# Reading a minibinder interface on eIF4E

A tryptophan in a surface loop is the landmark of this site, which also takes in a stretch of sheet bearing arginines and lysines. The target is eukaryotic translation initiation factor 4E (eIF4E) from Harpellales, a member of the protein family that recognizes the mRNA cap. The binder is a helical miniprotein of 66 residues. Every structure and outcome here is a computed prediction, untested by experiment.

Target sequence: MAAVDDSIKTVFTEPVNYNVVHPLQNEWTLWYDNPNKKTSQQNWTQNLKELVTVRTVEDFWSVINSTSMVNEIPLGSNYHLFKKGIKPMWEDKANEKGGKWSCTFNRNNADTINDVWINAILALIGENYDSDEICGIVFSNRKVCFRIGLWIKSHSNRPECDKIGAKFKSSMGSAAEKFDYQPHNKGA

Starting binder: MITEKEAEEIYFKAMELLSKGYSPEEVVEILKKEFGIEDMDSKVLNMYYKGMDVNDAIELLLDNRN

Computed backbone of the complex, before any changes:
């Protein structure tokens, strides 16, 4: 079961974009969970699935074109797009002392929410927040609302946290509501 | 069973309390008492202690009771 270096089979194992590849500054991993299965508490980790890691603009669009749009994912489910190596769990070392900037959208935005999400994740992989504090972003489809949350490493650097929040707020558009910062665990 | 209106109220109350700096444990206890949801603490905190975001854990409980 030895791993084979996929650099020798680039067309076969990972598409090489034929001499033109636009690398992302960071690698990003897309995750999905579907807690809407009413199962024991032990099943939440079985429902959290690592789907794919994107490394280039071309990989990113390939993934977008092959996955469901956010207004089509099951109620109760999430997409998570996180820097490679950071799990979308508050207990991950990168997340445990941080939190998220959050906002909600009324469900009557179903016909525009896909564009909001695409713009949000483009801003993320394009490094528009210009900060090492960014961990990832989460889309949540809920009966109550749609929710987008931008996760950051630490809220103790308040000027940086607030600057990220202002950029997040401006990027979400006029339909976004209830902008709040929430520490993942006890806020101290 | 809780109604969709009650679920919405509980959800946004939880967000408000978290933004004020209450811990997940404090939030769950307040919501349990205010809305009379007896197993809220055991179900929500179990998922939270496994690493799930507390808002997702609350929403999962509310979806299962709606």
């Amino acid at each position: 079961m030895a791993a084979v270096d996929d650099s020798i089979k680039t067309v076969f194992t990972e598409p090489v974009n034929y001499n033109v590849v636009h690398p992302l500054q960071n690698e990003w991993t897309l995750w999905y969970d579907n807690p809407n299965k009413k199962t024991s508490q032990q099943n939440w980790t079985q429902n959290l699935k690592e789907l794919v890691t994107v490394r280039t603009v071309e990989d990113f669009w390939s993934v977008i074109n092959s996955t469901s749009m956010v207004n089509e994912i099951p109620l109760g489910s999430n997409y998570h797009l996180f820097k490679k190596g950071i799990k979308p769990m508050w207990e991950d070392k990168a997340n445990e002392k941080g939190g998220k900037w959050s906002c909600t959208f009324n469900r009557n935005n179903a016909d525009t929410i896909n564009d909001v999400w695409i713009n949000a994740i483009l801003a993320l992989i394009g490094e528009n927040y210009d900060s090492d504090e960014i961990c990832g972003i989460v889309f949540s489809n809920r009966k109550v609302c749609f929710r987008i949350g931008l996760w950051i490493k630490s809220h103790s650097n308040r000027p940086e946290c607030d600057k990220i929040g202002a950029k997040f707020k401006s990027s979400m558009g006029s339909a976004a509501e209830k902008f709040d910062y929430q520490p993942h665990n006890k806020g101290a | 069973m809780i109604t969709e209106k009650e679920a919405e109220e509980i959800y946004f109350k939880a967000m408000e309390l978290l933004s004020k700096g209450y811990s997940p444990e404090e939030v769950v206890e307040i919501l349990k008492k205010e809305f009379g949801i007896e197993d809220m603490d055991s179900k929500v905190l179990n998922m939270y202690y496994k690493g799930m975001d507390v808002n997702d854990a609350i929403e999962l409980l509310l979806d299962n009771r709606n």

The binder's first helix lies along the target's strands, its third helix and the following loop meet the target's Trp90, and its fourth helix faces the target's Arg142 and Arg147. Every replacement is made in the binder, and each mutant is compared with the reference, the best design so far.

## 1. Asn46 to Asp

In terms of predicted binding, Asn46 to Asp is neither a gain nor a loss. Both side chains, on the third helix, only graze the target's Gln41, so the new charge probably has little to act on. The starting design remains the reference.

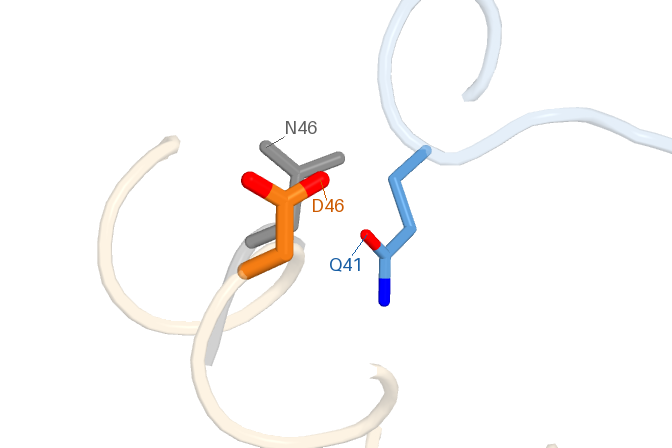
Asn46 to Asp beside the target's Gln41, with the old side chain gray, the new one orange and target residues blue. These views use one predicted model apiece and draw its polar contacts as dashes; the discussion ignores those that don't recur across predictions.

## 2. Tyr48 to Asn

For Tyr48 to Asn, the computed verdict is destabilizing for binding. This third-helix tyrosine rests against the target's Trp90, hydrogen-bonds to it through its own backbone, and also bonds to the backbone of the target's His184. The mutant has no reliable placement. Asparagine presumably lacks the ring and the reach to serve both partners.

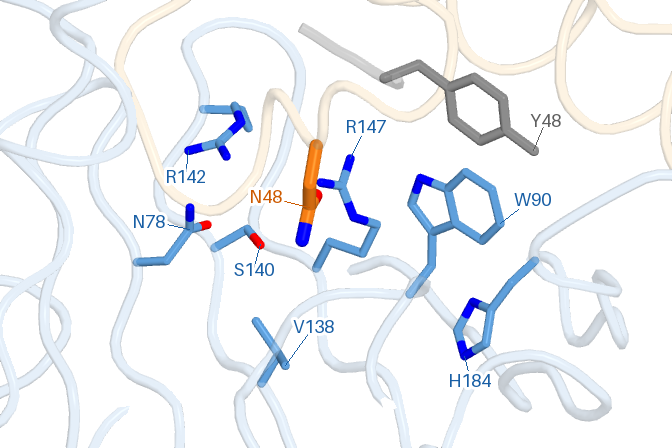
Tyr48 to Asn, overlaid on the reference pose, near the target's Trp90 and His184.

## 3. Leu18 to Val and Pro24 to Glu

Together, Leu18 to Val and Pro24 to Glu appear detrimental to predicted binding. Leu18, on the first helix, leans on the target's Gln182, while Pro24, on the second, brushes target residues His184 to Lys186. The mutant's position is uncertain. A shorter side chain or the loss of proline's rigidity could be responsible.

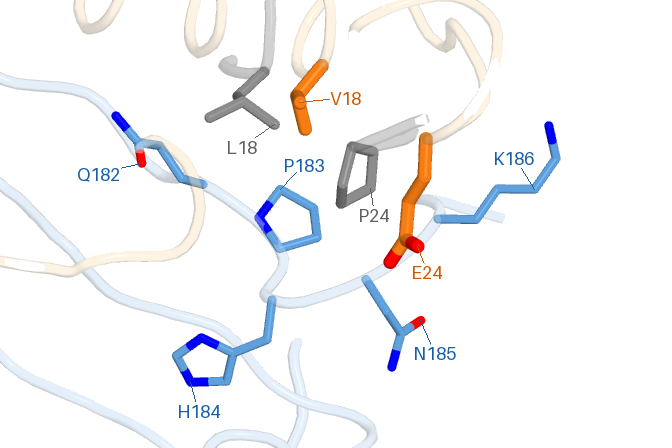
Leu18 to Val and Pro24 to Glu, overlaid on the reference pose, beside target residues Gln182 to Lys186.

## 4. Met15 to Phe

When Met15 to Phe is evaluated, it helps predicted binding. The methionine, on the first helix, packs only against the target's Thr104. Phenylalanine keeps that contact, spreads onto the target's Ser102, Lys178 and Gln182, and hydrogen-bonds to Gln182 through its backbone. The binder's Ser19 also gains a bond to Gln182. A broad, flat ring seems to cover this sheet surface better than a thin, flexible chain. This mutant becomes the reference.

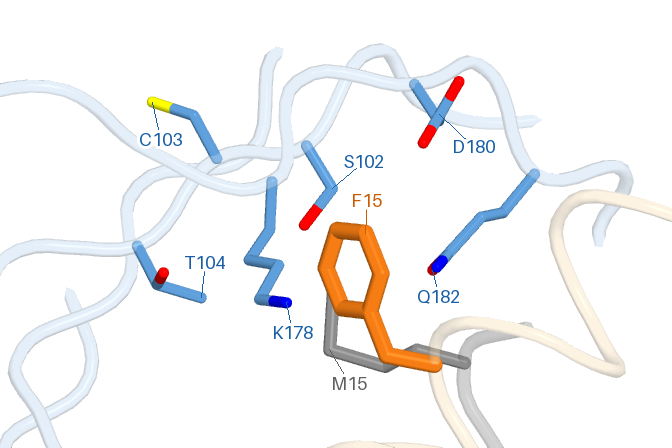
Met15 to Phe among the target's Ser102, Thr104, Lys178 and Gln182.

## 5. Tyr48 to Val and Asn64 to Trp

Combining Tyr48 to Val with Asn64 to Trp is a large step backward in modelled binding, and no dependable pose emerges. Valine cannot supply the ring and hydroxyl that face the target's Trp90 and His184. Asn64, on the fourth helix, has no lasting target contact, so the missing tyrosine is the likelier cause, though the pairing leaves that open.

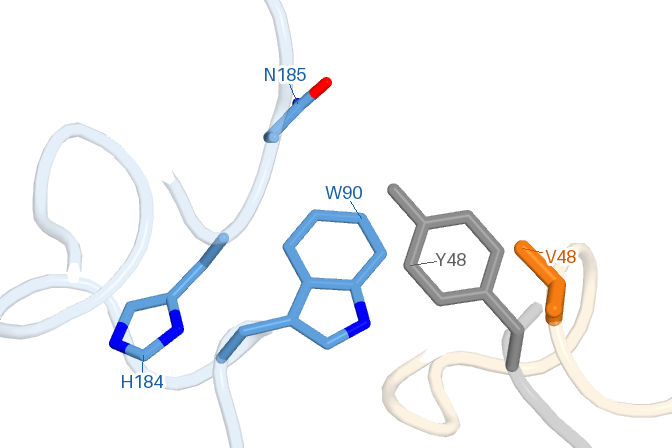
Tyr48 to Val near the target's Trp90, His184 and Asn185.

## 6. Glu26 to Tyr and Arg65 to Lys

The pair Glu26 to Tyr and Arg65 to Lys is predicted to stabilize binding. Glu26, on the second helix, forms a salt bridge with the target's Lys186 in the starting design, but that is already gone in the reference. Neither it nor Arg65, on the fourth helix, holds a steady target contact before or after replacement. Elsewhere, the binder's Lys50 gains a hydrogen bond to the backbone of the target's Gln42. The contacts offer no direct explanation, and neither replacement can be credited alone. Both enter the reference.

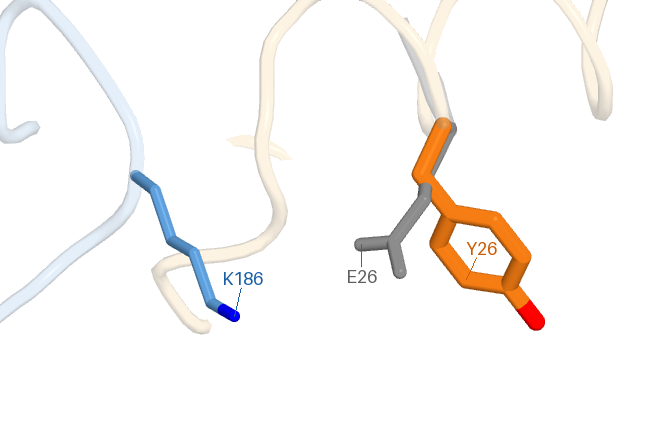
Glu26 to Tyr, shown with the target's Lys186.

## 7. Phe12 to Glu and Asp56 to Tyr

Phe12 to Glu with Asp56 to Tyr appears severely detrimental to computed binding. Phe12, on the first helix, packs against the target's Val144 and Lys178, and Asp56, on the fourth, forms salt bridges with the target's Arg142 and Arg147. The mutant cannot be placed with confidence. It puts charge where a nonpolar ring fits and a bulky ring where charge fits, and either might account for the loss.

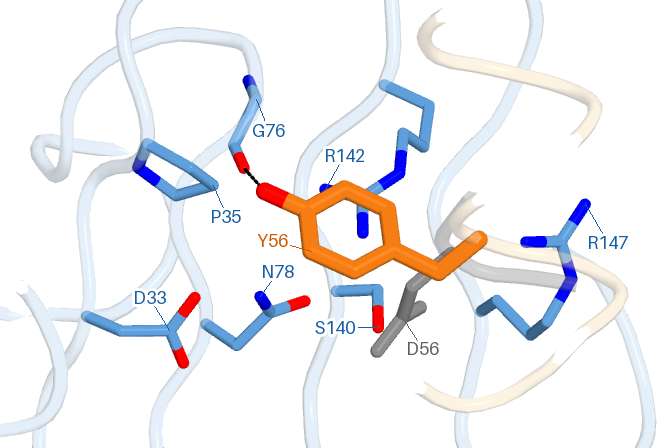
Asp56 to Tyr near the target's Asn78, Arg142 and Arg147.

## 8. Ser19 to Ala and Tyr48 to Phe

Assessed together, Ser19 to Ala and Tyr48 to Phe badly hurt predicted binding. Each removes a hydroxyl. Ser19, on the first helix, touches the target's Asp180 and hydrogen-bonds to its Gln182, while Tyr48 bonds to the target's His184 backbone. The pose becomes unreliable even with a ring at position 48. At least one hydroxyl probably matters, but this mutant cannot say which.

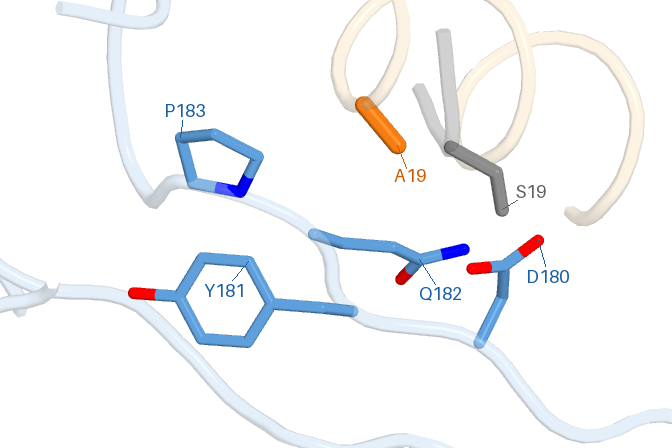
Ser19 to Ala, overlaid on the reference pose, beside target residues Asp180 to Pro183.

## 9. Tyr48 to Pro

For predicted binding, Tyr48 to Pro is a major step down, with no trustworthy pose. Proline offers neither an aromatic face for the target's Trp90 nor a hydroxyl for its His184. It also lacks a backbone NH and may distort the third helix.

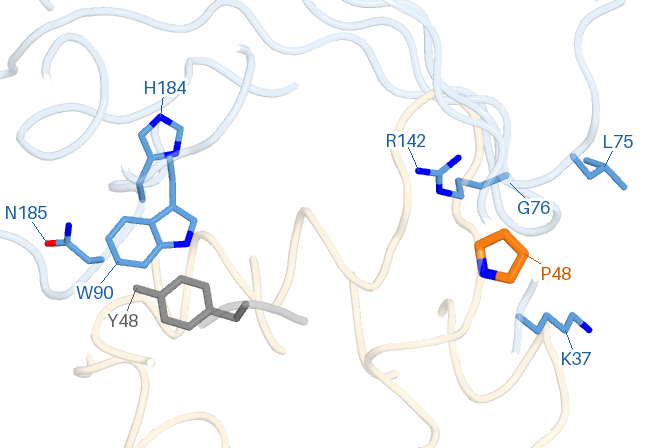
Tyr48 to Pro, overlaid on the reference pose, near the target's Trp90, His184 and Asn185.

## 10. Met47 to Ile

The modelled verdict on Met47 to Ile is strongly destabilizing for binding. In the reference, this third-helix methionine lies against the target's Ser40, whereas the mutant finds no settled position. That modest contact hardly explains so large a loss. Isoleucine branches close to the backbone and may sit poorly in the helix, right beside the binder's Tyr48.

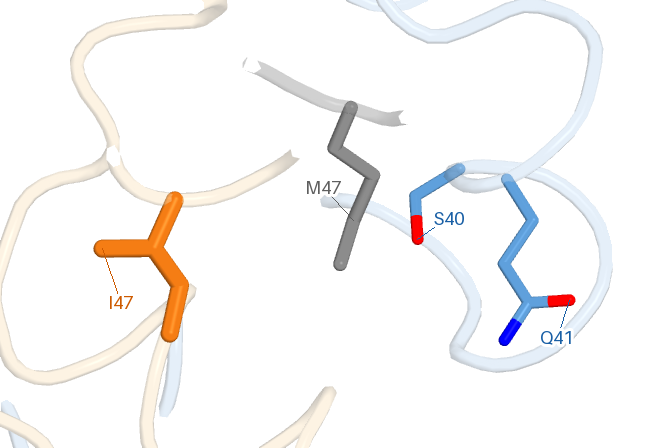
Met47 to Ile, overlaid on the reference pose, beside the target's Ser40 and Gln41.

## 11. Phe15 to Lys and Gly51 to Leu

Phe15 to Lys plus Gly51 to Leu looks very damaging to predicted binding and leaves the pose in doubt. Phe15 covers the target's Ser102, Thr104, Lys178 to Asp180 and Gln182. Gly51, in the loop after the third helix, makes a backbone-to-backbone hydrogen bond with the target's Trp90. Lysine gives up the ring and leucine may strain a turn suited to glycine, but their effects cannot be separated.

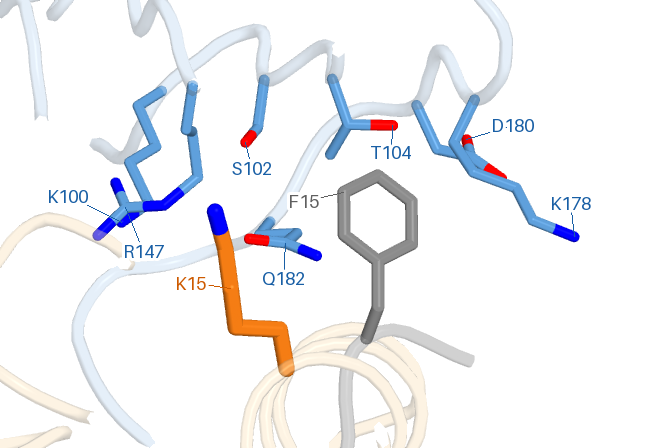
Phe15 to Lys, overlaid on the reference pose, near the target's Ser102, Thr104, Lys178 and Asp180.

## 12. Phe15 to Arg

Evaluated alone, Phe15 to Arg greatly hurts computed binding. Arginine forms a salt bridge with the target's Asp180 and a hydrogen bond to its Lys178 backbone, but the ring's broad packing disappears. The binder's Leu60 picks up the target's Asn36 and Gln41, while the binder's Ser19, Pro24 and Gly51 lose their holds on the target's Gln182, Asn185 and Trp90, respectively. New polar contacts apparently cannot repay the lost fit.

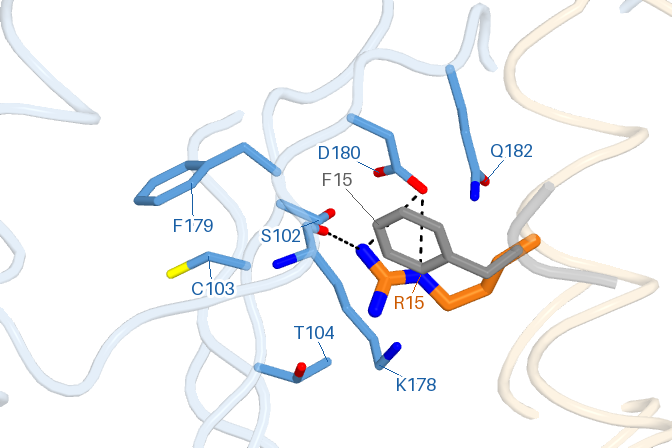
Phe15 to Arg among the target's Thr104, Lys178, Asp180 and Gln182.

## 13. Lys50 to Tyr

Lys50 to Tyr is a long step backward in predicted binding. From the third helix, the lysine hydrogen-bonds to the backbone of the target's Gln41 and Gln42. The mutant has no convincing placement. A flexible chain tipped with an amine suits backbone carbonyls, and a stiff, neutral ring probably cannot reach them in the same way.

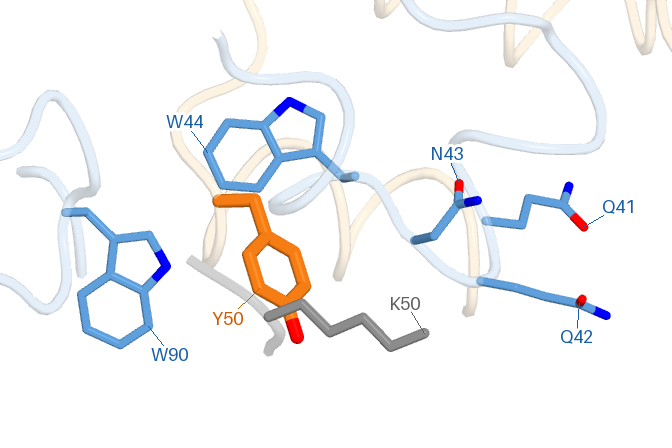
Lys50 to Tyr, overlaid on the reference pose, near the target's Gln41, Gln42 and Trp44.

## 14. Tyr11 to Thr and Lys43 to Tyr

Tyr11 to Thr with Lys43 to Tyr is computed to be highly destabilizing for binding. Tyr11, on the first helix, packs against the target's Thr104, Val144 and Cys145 and hydrogen-bonds to its Arg147. Threonine retains only Val144. The binder also loses Phe15's backbone bond to the target's Gln182 and Pro24's contact with the target's Asn185. Position 43, on the third helix, just skims the target's Gln41 either way, making position 11 the likelier, though unproven, cause.

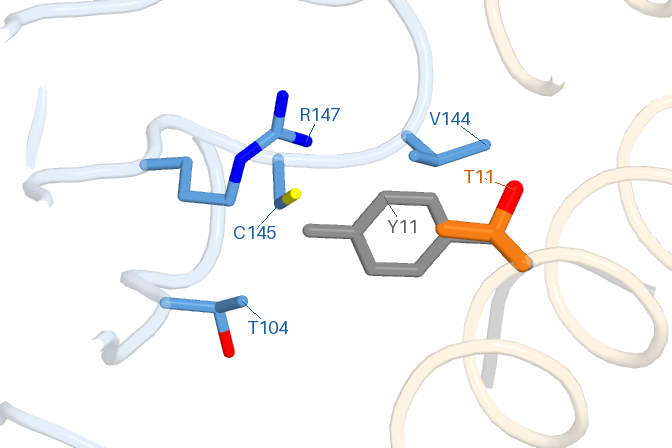
Tyr11 to Thr near the target's Thr104, Val144, Cys145 and Arg147.

## 15. Tyr48 to Ile

Tyr48 to Ile appears deeply detrimental to modelled binding, and its pose is unresolved. Isoleucine is hydrophobic, but has no flat face for the target's Trp90 and no hydroxyl for the target's His184 backbone. Every substitute tried here lacks tyrosine's combination of ring and hydroxyl, which suggests that nonpolar bulk is not enough.

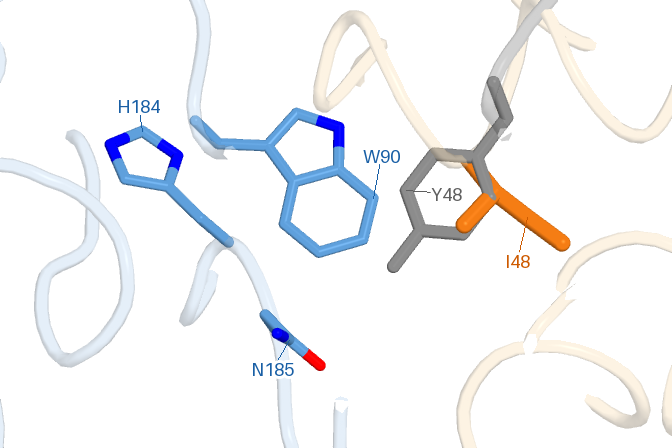
Tyr48 to Ile near the target's Trp90, His184 and Asn185.

## 16. Asn55 to Gln

On evaluation, Asn55 to Gln helps predicted binding. The asparagine, on the fourth helix, hydrogen-bonds to the target's Lys100 and packs against its Arg147. Glutamine keeps only the packing. The binder's Leu60 gains contact with the target's Asn36, while the binder's Asp53 leaves the target's Trp151. These exchanges do not clearly explain the gain, although glutamine generally suits helices better than asparagine. The replacement is kept.

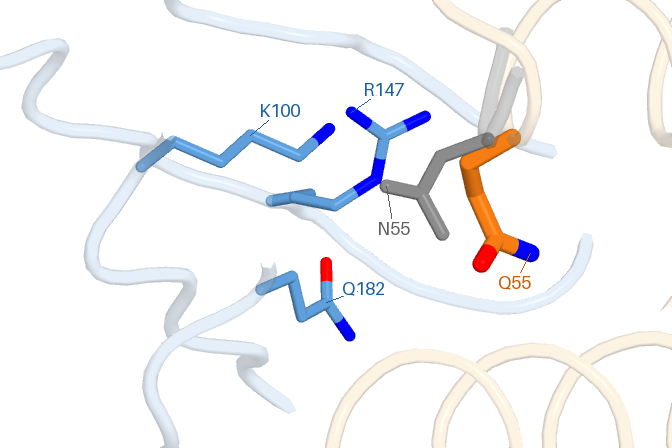
Asn55 to Gln among the target's Lys100, Arg147 and Gln182.

## What this target wants

The best design carries Met15 to Phe, Glu26 to Tyr, Arg65 to Lys and Asn55 to Gln. Its predicted binding is far better than that of the starting design, and its interface is modelled with confidence.

Final binder: MITEKEAEEIYFKAFELLSKGYSPEYVVEILKKEFGIEDMDSKVLNMYYKGMDVQDAIELLLDNKN

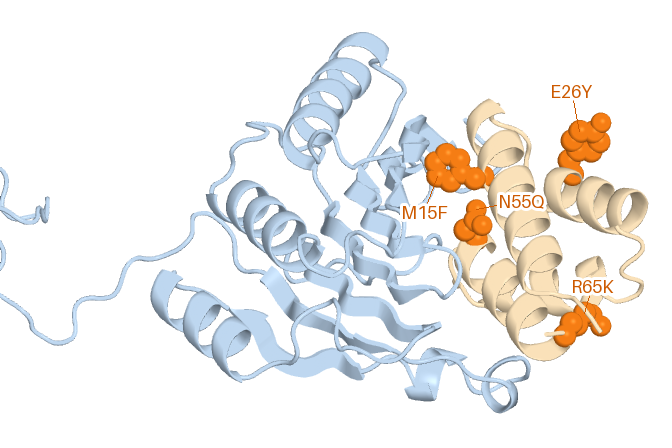
The final complex, with the target pale blue, the binder pale orange and the side chains that differ from the start as orange spheres.

The predictions favor an aromatic face on the binder's first helix. Phe15 over the target's Ser102, Thor104 and Lys178 is the clearest case, with Tyr11 and Phe12 near the target's Val144 supported only by paired replacements. They also favor tyrosine at binder position 48, with its ring on the target's Trp90 and its hydroxyl at the target's His184 backbone.

Around these anchors, the models favor glutamine over asparagine at binder position 55. Less directly, they support an acidic Asp56 facing the target's Arg142 and Arg147, a glycine at 51 for the backbone approach to Trp90, and the binder's Leu18 and Ser19 beside the target's Gln182. The binder's Met47 and Lys50 are worth retaining, since replacing either is predicted to be costly, even though neither shows a steady contact in the final model.

The predictions argue against positive charge at binder position 15, small or aliphatic residues at 48, isoleucine at 47 and tyrosine at 50. On this surface they favor keeping well-fitted rings in place, even when a substitute offers a new salt bridge.